# Reshaping an antibody against muconolactone Delta-isomerase

The surface covered by this antibody Fv was a mostly helical patch on muconolactone Delta-isomerase from *Acinetobacter baylyi*, where hydrophobic side chains lay among charged and polar ones.

Target sequence: MLFQVRMDVHLPVSMPTDQANQIKSVEKAYSQELQRQGKWRHIWRITGQYSNISIFDVESNEELHTILQGLPLYPYMKIEVMALNRHPSSVRDDDS

Starting antibody: VH: EVQLVESGGGLVQPGRSLRLSCTASGFTVSKDAVSWVRQAPGKGLEWVAEIDRYRKKIHTEYAESVKGRFTISRDDSKSIVYLQMNSLRTEDTALYYCTRESRKQVPQLPFFIRAMDVWGKGTTVTVSS VL: DIQMTQSPSSVSASVGDRVTITCRASQSYVFFLNWYQQKPGKAPKLLIYAVDYLESGVPSRFSGSGSGTDFTLTISSLQPEDFASYFCQQGLVLPSTFGGGTKVEME

The two are predicted to dock like this:
Amino acid sequence: MLFQVRMDVHLPVSMPTDQANQIKSVEKAYSQELQRQGKWRHIWRITGQYSNISIFDVESNEELHTILQGLPLYPYMKIEVMALNRHPSSVRDDDS
Amino acid sequence: EVQLVESGGGLVQPGRSLRLSCTASGFTVSKDAVSWVRQAPGKGLEWVAEIDRYRKKIHTEYAESVKGRFTISRDDSKSIVYLQMNSLRTEDTALYYCTRESRKQVPQLPFFIRAMDVWGKGTTVTVSS
Amino acid sequence: DIQMTQSPSSVSASVGDRVTITCRASQSYVFFLNWYQQKPGKAPKLLIYAVDYLESGVPSRFSGSGSGTDFTLTISSLQPEDFASYFCQQGLVLPSTFGGGTKVEME
């Protein structure tokens, strides 16, 4: 099942820099492992914002929710989820 | 039945090159991540490089100490993983292991974890003038 | 990089002893903490993956525990075949890193 997910990250201004960098380091590794396993299919920077647009390929809404809740940055995110289907005009194999 | 066999080690002078091979049997190299781990005499284990595949793309990662000098690659038709080692230094002297990183199911995590569950016997690289 | 600090560096013990080895990560969220055993002249062998899951064929006297930054390998009753070096490893944050090792020796 494909989902588009927008994640907007708002870290507290008062968060110590080394704490923020530690959380970001683990967040990156968490995301990269899910990408290597094929569950996090795409991630793009939203230009000019600490935000991304991502495409997830998971088995269920519940799996997606578990993935999102496991993110170290989850408490600092505003998340928008959109379920996707393959479009009948699509010619690309990776649109499924 | 799953086996990894390393070859290509030897004695070389600093600044020279050497190519290690890792021949796999009993599993599909193109589906699992493969890593090189080295152990200097009397020392601990150091991860060197990995090669993985997802979404039909090859992904490689390197330890900072070898980045730019070592290149990991694979030949899926022969089930061989290579480590090309250029500009060798005396600190590269070690026993080099090839390992398979298999994906382990863990109920509390949203993804498989990877662990090095198959190891070769290693091949020795000595870099000395 | 995540540093893995392993202690003690060596321990002298007798058959039947309880042995505890610790591994400290420089950062939290270490999900891929694995433990390996290495006998002299042999390749490492996976014992425990994901903190506390035993690899197939590993005796139940081995156990792992921990969370956050602090992790422990315990051998409840040391056997003659358990005299070896032990390494922890994290693999989630690249580069993958090993602890410095702990040598368990006969007293």

The patch included a helical stretch from Q22 to Q37, another from E63 to G70, and the loop residues K39 and P72. Antibody residues are marked HC (heavy chain) or LC (light chain), and unmarked residues belong to the target. Numbering is sequential along each chain and follows no antibody scheme.

All structures and effects on binding were computed rather than measured, with a model scoring each interface. Every step was compared with the template, the best design up to that point.

## 1. HC Y54D and LC F32Y

Combining HC Y54D with LC F32Y left the score about where it began. The first put an acid in place of an aromatic ring in CDR-H2, and the second added a hydroxyl in CDR-L1. Neither this variant nor the starting antibody could be placed reliably on the target, so there were no contacts to interpret.

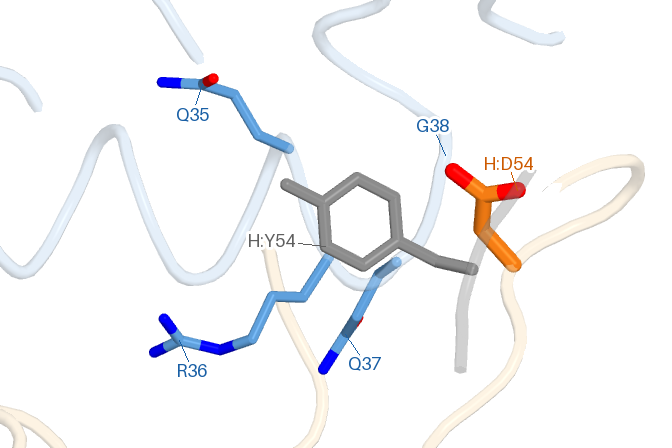
HC Y54D, with the old side chain in gray, the new one in orange, and target residues Q35, R36, Q37 and G38 in blue. Dashes in these pictures mark polar contacts in a single prediction; the description keeps to bonds found in a majority of the models.

## 2. HC Y54P/P110V

HC Y54P/P110V was inferior by the score. It introduced proline's backbone constraint into CDR-H2 and lifted the same constraint in CDR-H3. Either could have altered a loop's shape, but with the placement still uncertain, the cause remained unknown.

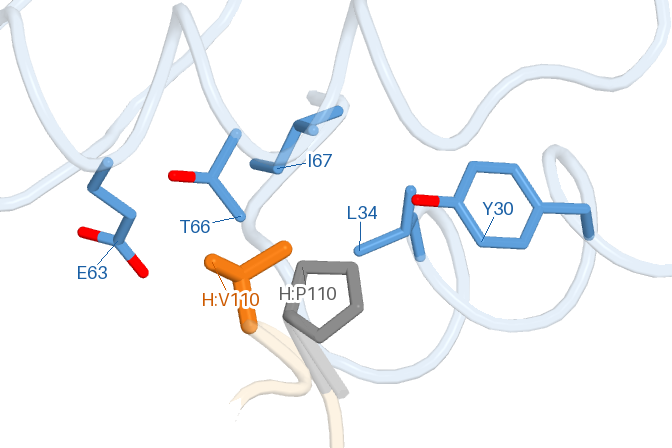
HC P110V with target residues Y30, L34, E63, T66 and I67.

## 3. HC R55W/P110W

The score rated HC R55W/P110W inferior to the starting antibody. Tryptophan offers a broad surface for burial but needs room. Adding it to both loops produced no dependable binding geometry, so contacts could not explain the decline.

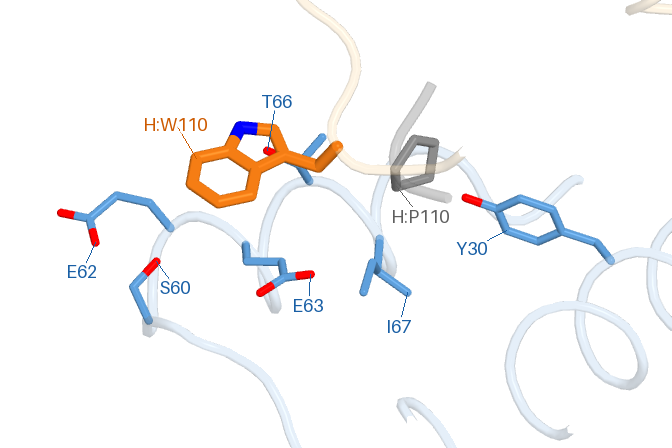
HC P110W shown with target residues including Y30, E63, T66 and I67.

## 4. LC L94Y

LC L94Y, in CDR-L3, was superior by the score and became the template. The antibody now had a credible modelled position, in which the new tyrosine just grazed R36. Tyrosine can suit an arginine neighbour through its ring and hydroxyl, although so faint a contact hardly accounted for the gain.

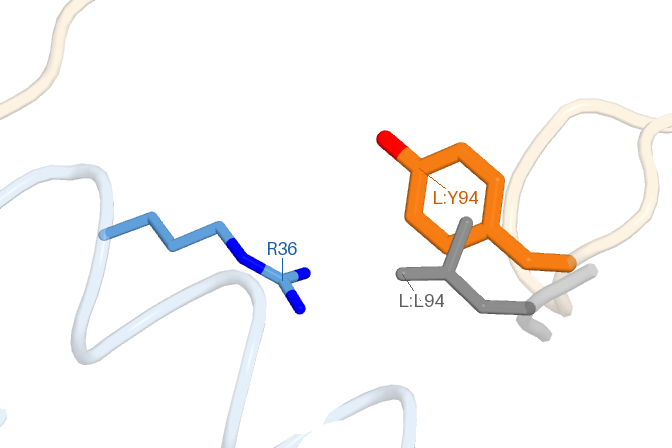
LC L94Y and target residue R36.

## 5. HC R55D/R114K

HC R55D/R114K proved superior by the score, and both replacements were carried forward. HC R55 had sat near the similarly charged R41, while HC R114 had formed a salt bridge with E33. Neither new residue kept a consistent target contact.

Elsewhere, HC F111 gained contact with E33, and LC F31 with V26 and P72, while others were lost, including HC P110 against T66. Relief of repulsion near R41 may have outweighed the lost salt bridge, but the replacements were not tested separately.

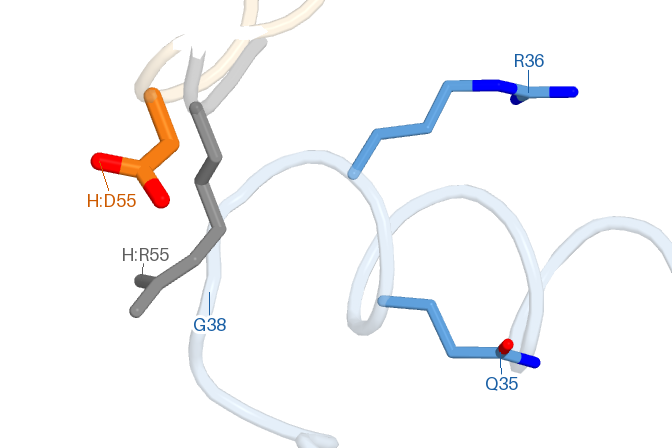
HC R55D with target residues Q35, R36 and G38.

## 6. HC Q105D/P110A

With HC Q105D/P110A, the score was essentially unchanged, and the template stayed. HC position 105 had no lasting target contact in either form. HC P110 had rested against I67, whereas alanine also reached T66 and made a backbone hydrogen bond with K39. LC F31, however, lost V26 and P72, so gains and losses may have cancelled.

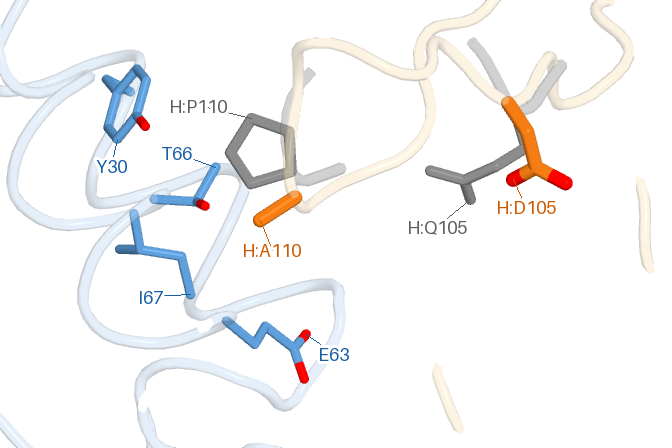
HC Q105D/P110A with target residues Y30, E63, T66 and I67.

## 7. HC H59D and LC Y29N

The pairing of HC H59D and LC Y29N came out inferior by the score. HC H59 had leaned against R36, and aspartate turned that contact into a salt bridge. LC Y29 had covered V26 and P72, which the smaller, polar asparagine only brushed, and LC F31 lost them too. Uncovering this hydrophobic surface plausibly cost more than the new charge pair returned, though either replacement could have contributed.

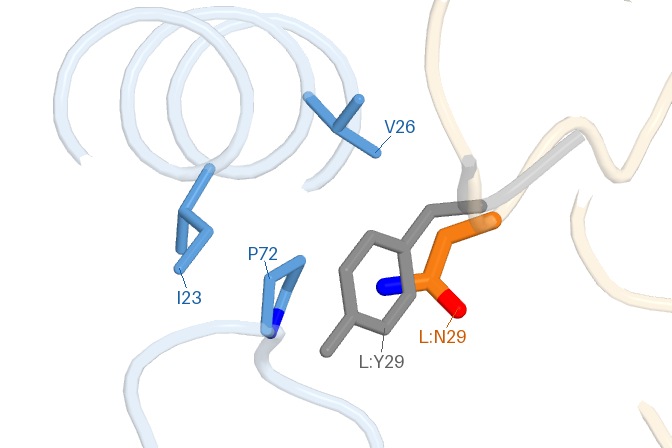
LC Y29N with target residues I23, V26 and P72.

## 8. HC F111I/F112K

HC F111I/F112K gave a design superior by the score, which became the new template. Both CDR-H3 positions kept their partners. Isoleucine lay against Y30, E33 and L34, and lysine retained the packing and backbone hydrogen bond with Q37.

Around them, HC R103 gained a salt bridge with E33 and contact with Q37. Less favorably, HC Y54 lost its hydrogen bond to E33, and the acidic HC D52 came near that residue. Removing the rings may have let the loop settle better, but the credit belonged to the pair.

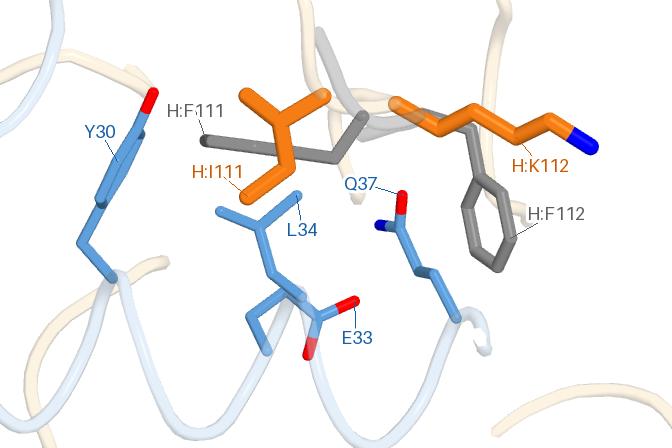
HC F111I/F112K with target residues Y30, E33, L34 and Q37.

## 9. HC K114L

HC K114L scored level with the template and was not kept. Leucine rested against E33 as lysine had, and HC D52 no longer sat close to that acid. A positive charge at HC position 114 therefore seemed dispensable, perhaps because HC R103 already supplied a partner for E33.

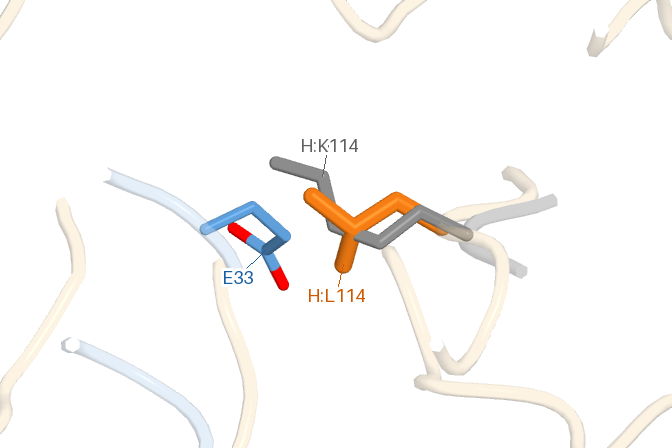
HC K114L beside target residue E33.

## 10. HC P110G and LC V93F

HC P110G together with LC V93F made no appreciable difference to the score. Lacking a side chain, glycine traded proline's packing against T66 and I67 for glancing contacts in that area. The phenylalanine met V26 and A29, just as valine had, so its extra bulk found no new partner. Neither replacement was retained.

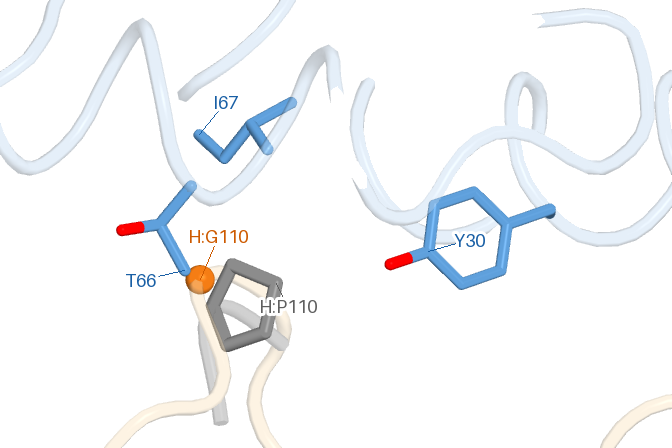
HC P110G with target residues Y30, T66 and I67.

## 11. HC P110H and LC Q27F

The variant carrying HC P110H and LC Q27F was on a par with the template, which stayed in place. Histidine kept T66 and I67 and added E63, while phenylalanine extended the light chain's contact from Q22 to I23 and V26. The contacts did not reveal why this wider coverage brought no predicted benefit.

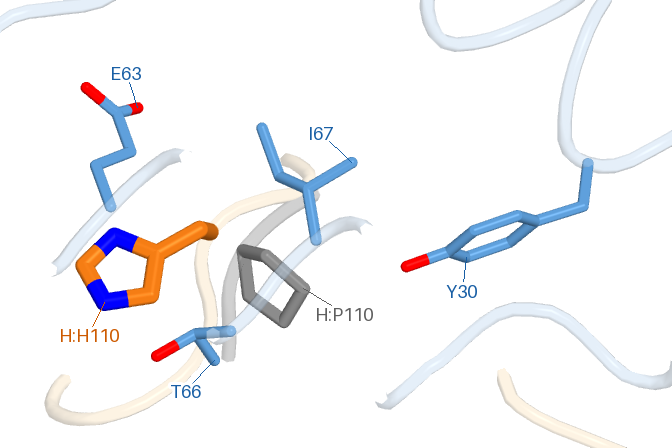
HC P110H with target residues Y30, E63, T66 and I67.

## 12. HC K114L and LC Y29V

HC K114L combined with LC Y29V was far inferior by the score. In the template, HC K114 had touched E33 and LC Y29 had spanned I23, V26 and P72. The variant could no longer be positioned with confidence.

Because HC K114L alone had been neutral on this template, the evidence pointed to LC Y29V, at least in this combination. Valine is hydrophobic but was probably too short to stand in for the ring, a reading consistent with the asparagine in step 7.

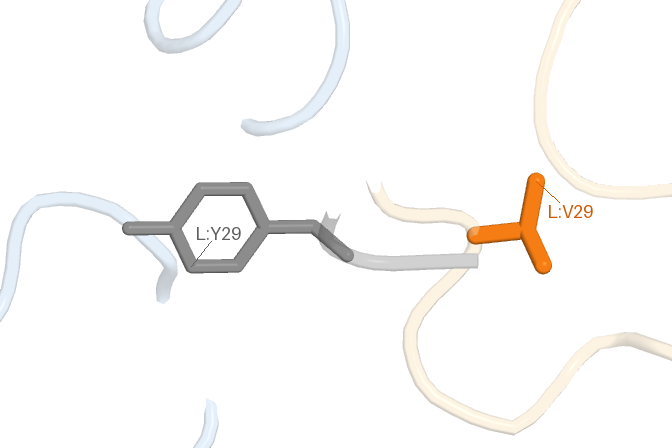
LC Y29V, with the old binder overlaid on the new pose and no target residue near enough to draw.

## 13. HC Y54Q and LC L92F

By the score, HC Y54Q with LC L92F was markedly inferior. Glutamine still met R36, and phenylalanine still met A29 and Y30. However, HC H59 lost R36, HC R103 lost Q37 and HC I111 lost Y30, while HC K114 approached the positively charged R36. The larger light-chain residue may have displaced the heavy-chain loops, or the missing tyrosine may have supported them. This step could not distinguish the two.

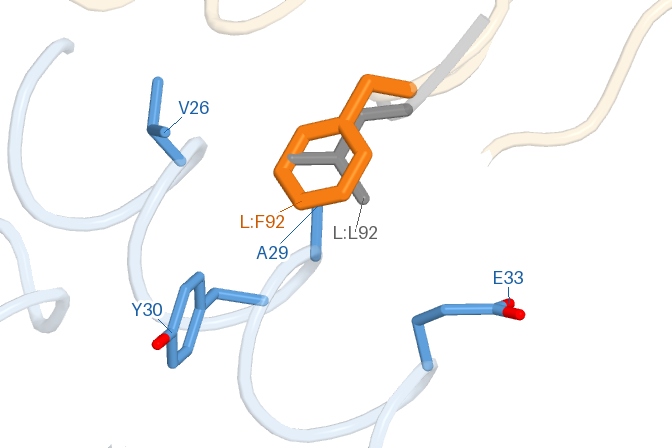
LC L92F with target residues V26, A29, Y30 and E33.

## 14. HC P110V

On its own, HC P110V roughly tied with the template and was not adopted. Valine preserved the contacts with T66 and I67 and also reached K39 and E63. This tolerance hinted that HC Y54P had been the liability in step 2, although that step used a different template.

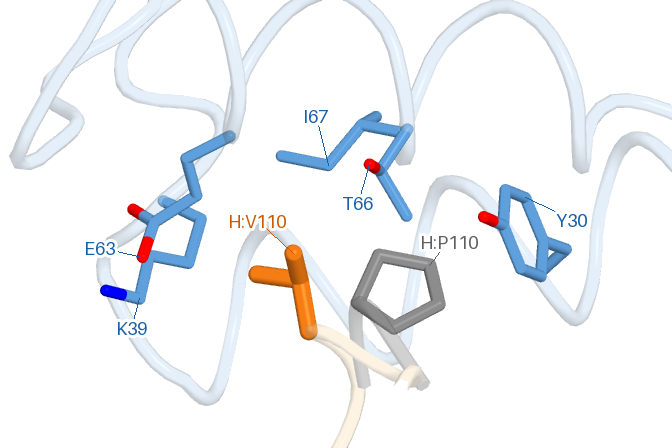
HC P110V with target residues Y30, K39, E63, T66 and I67.

## 15. HC P110A

HC P110A was slightly superior by the score and entered the template. Alanine sat against T66 and I67, as proline had, so the contacts offered no clear explanation. A methyl group on a less constrained backbone may have fitted a little more comfortably. In step 6, on an earlier template and alongside HC Q105D, the same replacement had brought no gain.

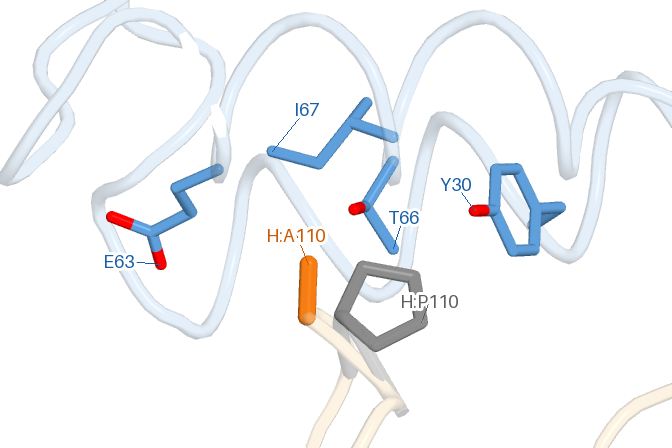
HC P110A with target residues Y30, E63, T66 and I67.

## 16. HC Y54W/A110G

HC Y54W/A110G was neither superior nor inferior by the score, leaving the template as it was. Tryptophan took over tyrosine's contact with R36, in keeping with the tendency of aromatic rings to lie against arginine. Glycine gave up T66 and I67 but formed a backbone hydrogen bond with K39. Other changes were also mixed: HC K114 gained a salt bridge with E33, while HC H59 lost its hydrogen bond to R36.

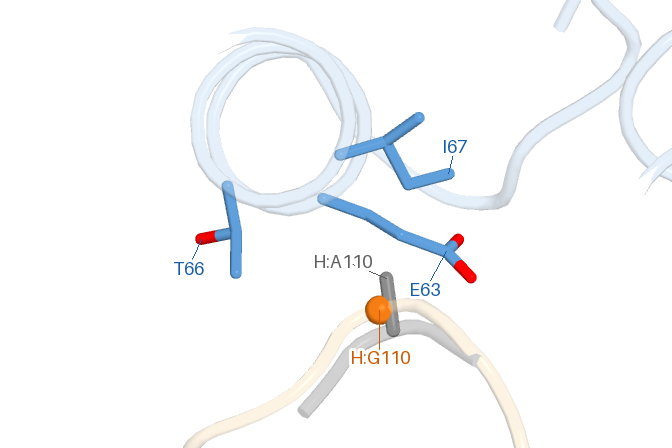
HC A110G with target residues E63, T66 and I67.

## 17. HC I111T

The single replacement HC I111T was far inferior by the score. Isoleucine had nestled against Y30, E33 and L34. Threonine kept Y30 and L34 and hydrogen-bonded to Q37, and salt bridges appeared between HC E61 and R36 and between HC K114 and E33. Meanwhile, LC Y29 lost P72 and LC V93 lost V26.

Both side chains branch close to the backbone, but threonine is smaller and carries a hydroxyl. The likely lesson was that this site needed nonpolar bulk, for which new polar contacts could not compensate.

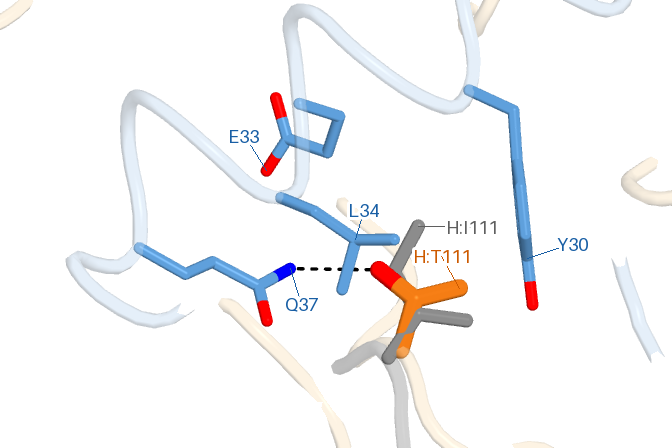
HC I111T with target residues Y30, E33, L34 and Q37.

## 18. HC K104F

The score hardly moved with HC K104F, and the replacement was set aside. Neither lysine nor phenylalanine engaged the target consistently. That probably explained why so large a chemical change mattered so little, despite some reshuffling of other contacts.

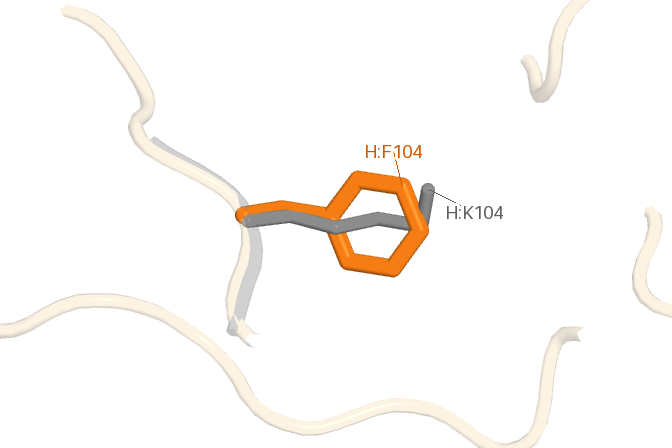
HC K104F, with no target residue within drawing range.

## The final design and what this target wants

The template from step 15 was the best design overall, far superior to the start by the score, with moderate confidence in its predicted interface. It carried HC R55D/P110A/F111I/F112K/R114K and LC L94Y.

Final antibody: VH: EVQLVESGGGLVQPGRSLRLSCTASGFTVSKDAVSWVRQAPGKGLEWVAEIDRYDKKIHTEYAESVKGRFTISRDDSKSIVYLQMNSLRTEDTALYYCTRESRKQVPQLAIKIKAMDVWGKGTTVTVSS VL: DIQMTQSPSSVSASVGDRVTITCRASQSYVFFLNWYQQKPGKAPKLLIYAVDYLESGVPSRFSGSGSGTDFTLTISSLQPEDFASYFCQQGLVYPSTFGGGTKVEME

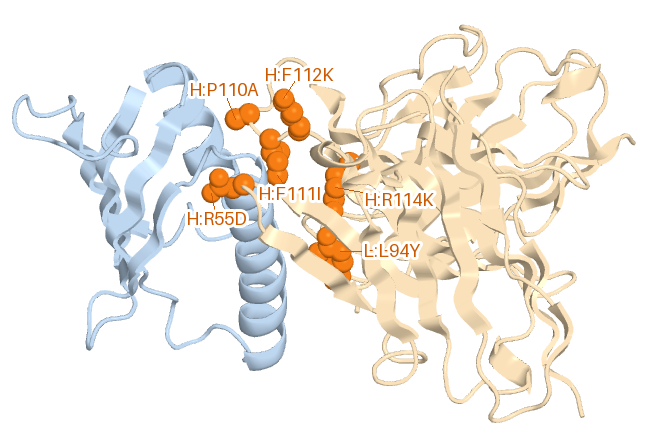
The whole final complex, with the target in pale blue, the binder in pale orange, and side chains that differ from the start as orange spheres.

The predictions most clearly favored hydrophobic coverage in two places: a substantial nonpolar side chain at HC position 111 against Y30 and L34, and an aromatic ring at LC position 29 over V26 and P72. LC F31 and LC F32 added contact with Y30, while LC L92 and LC V93 covered A29 and V26, respectively. Tyrosine was preferred to leucine at LC position 94, despite little direct contact.

Among the polar residues, the favored arrangement paired HC R103 with E33, placed HC Y54 and HC H59 against R36, and kept a backbone hydrogen bond between HC K112 and Q37. HC position 110, facing T66 and I67, accepted several side chains, with a slight preference for alanine.

The predictions argued most directly against a smaller, polar residue at HC position 111 and against shortening LC Y29. Paired replacements also suggested caution with a positive charge at HC position 55 near R41, and with enlarging LC L92 while removing the ring of HC Y54. Extra bulk or salt bridges were no reliable route to stronger predicted binding, especially when hydrophobic contacts were lost along the way.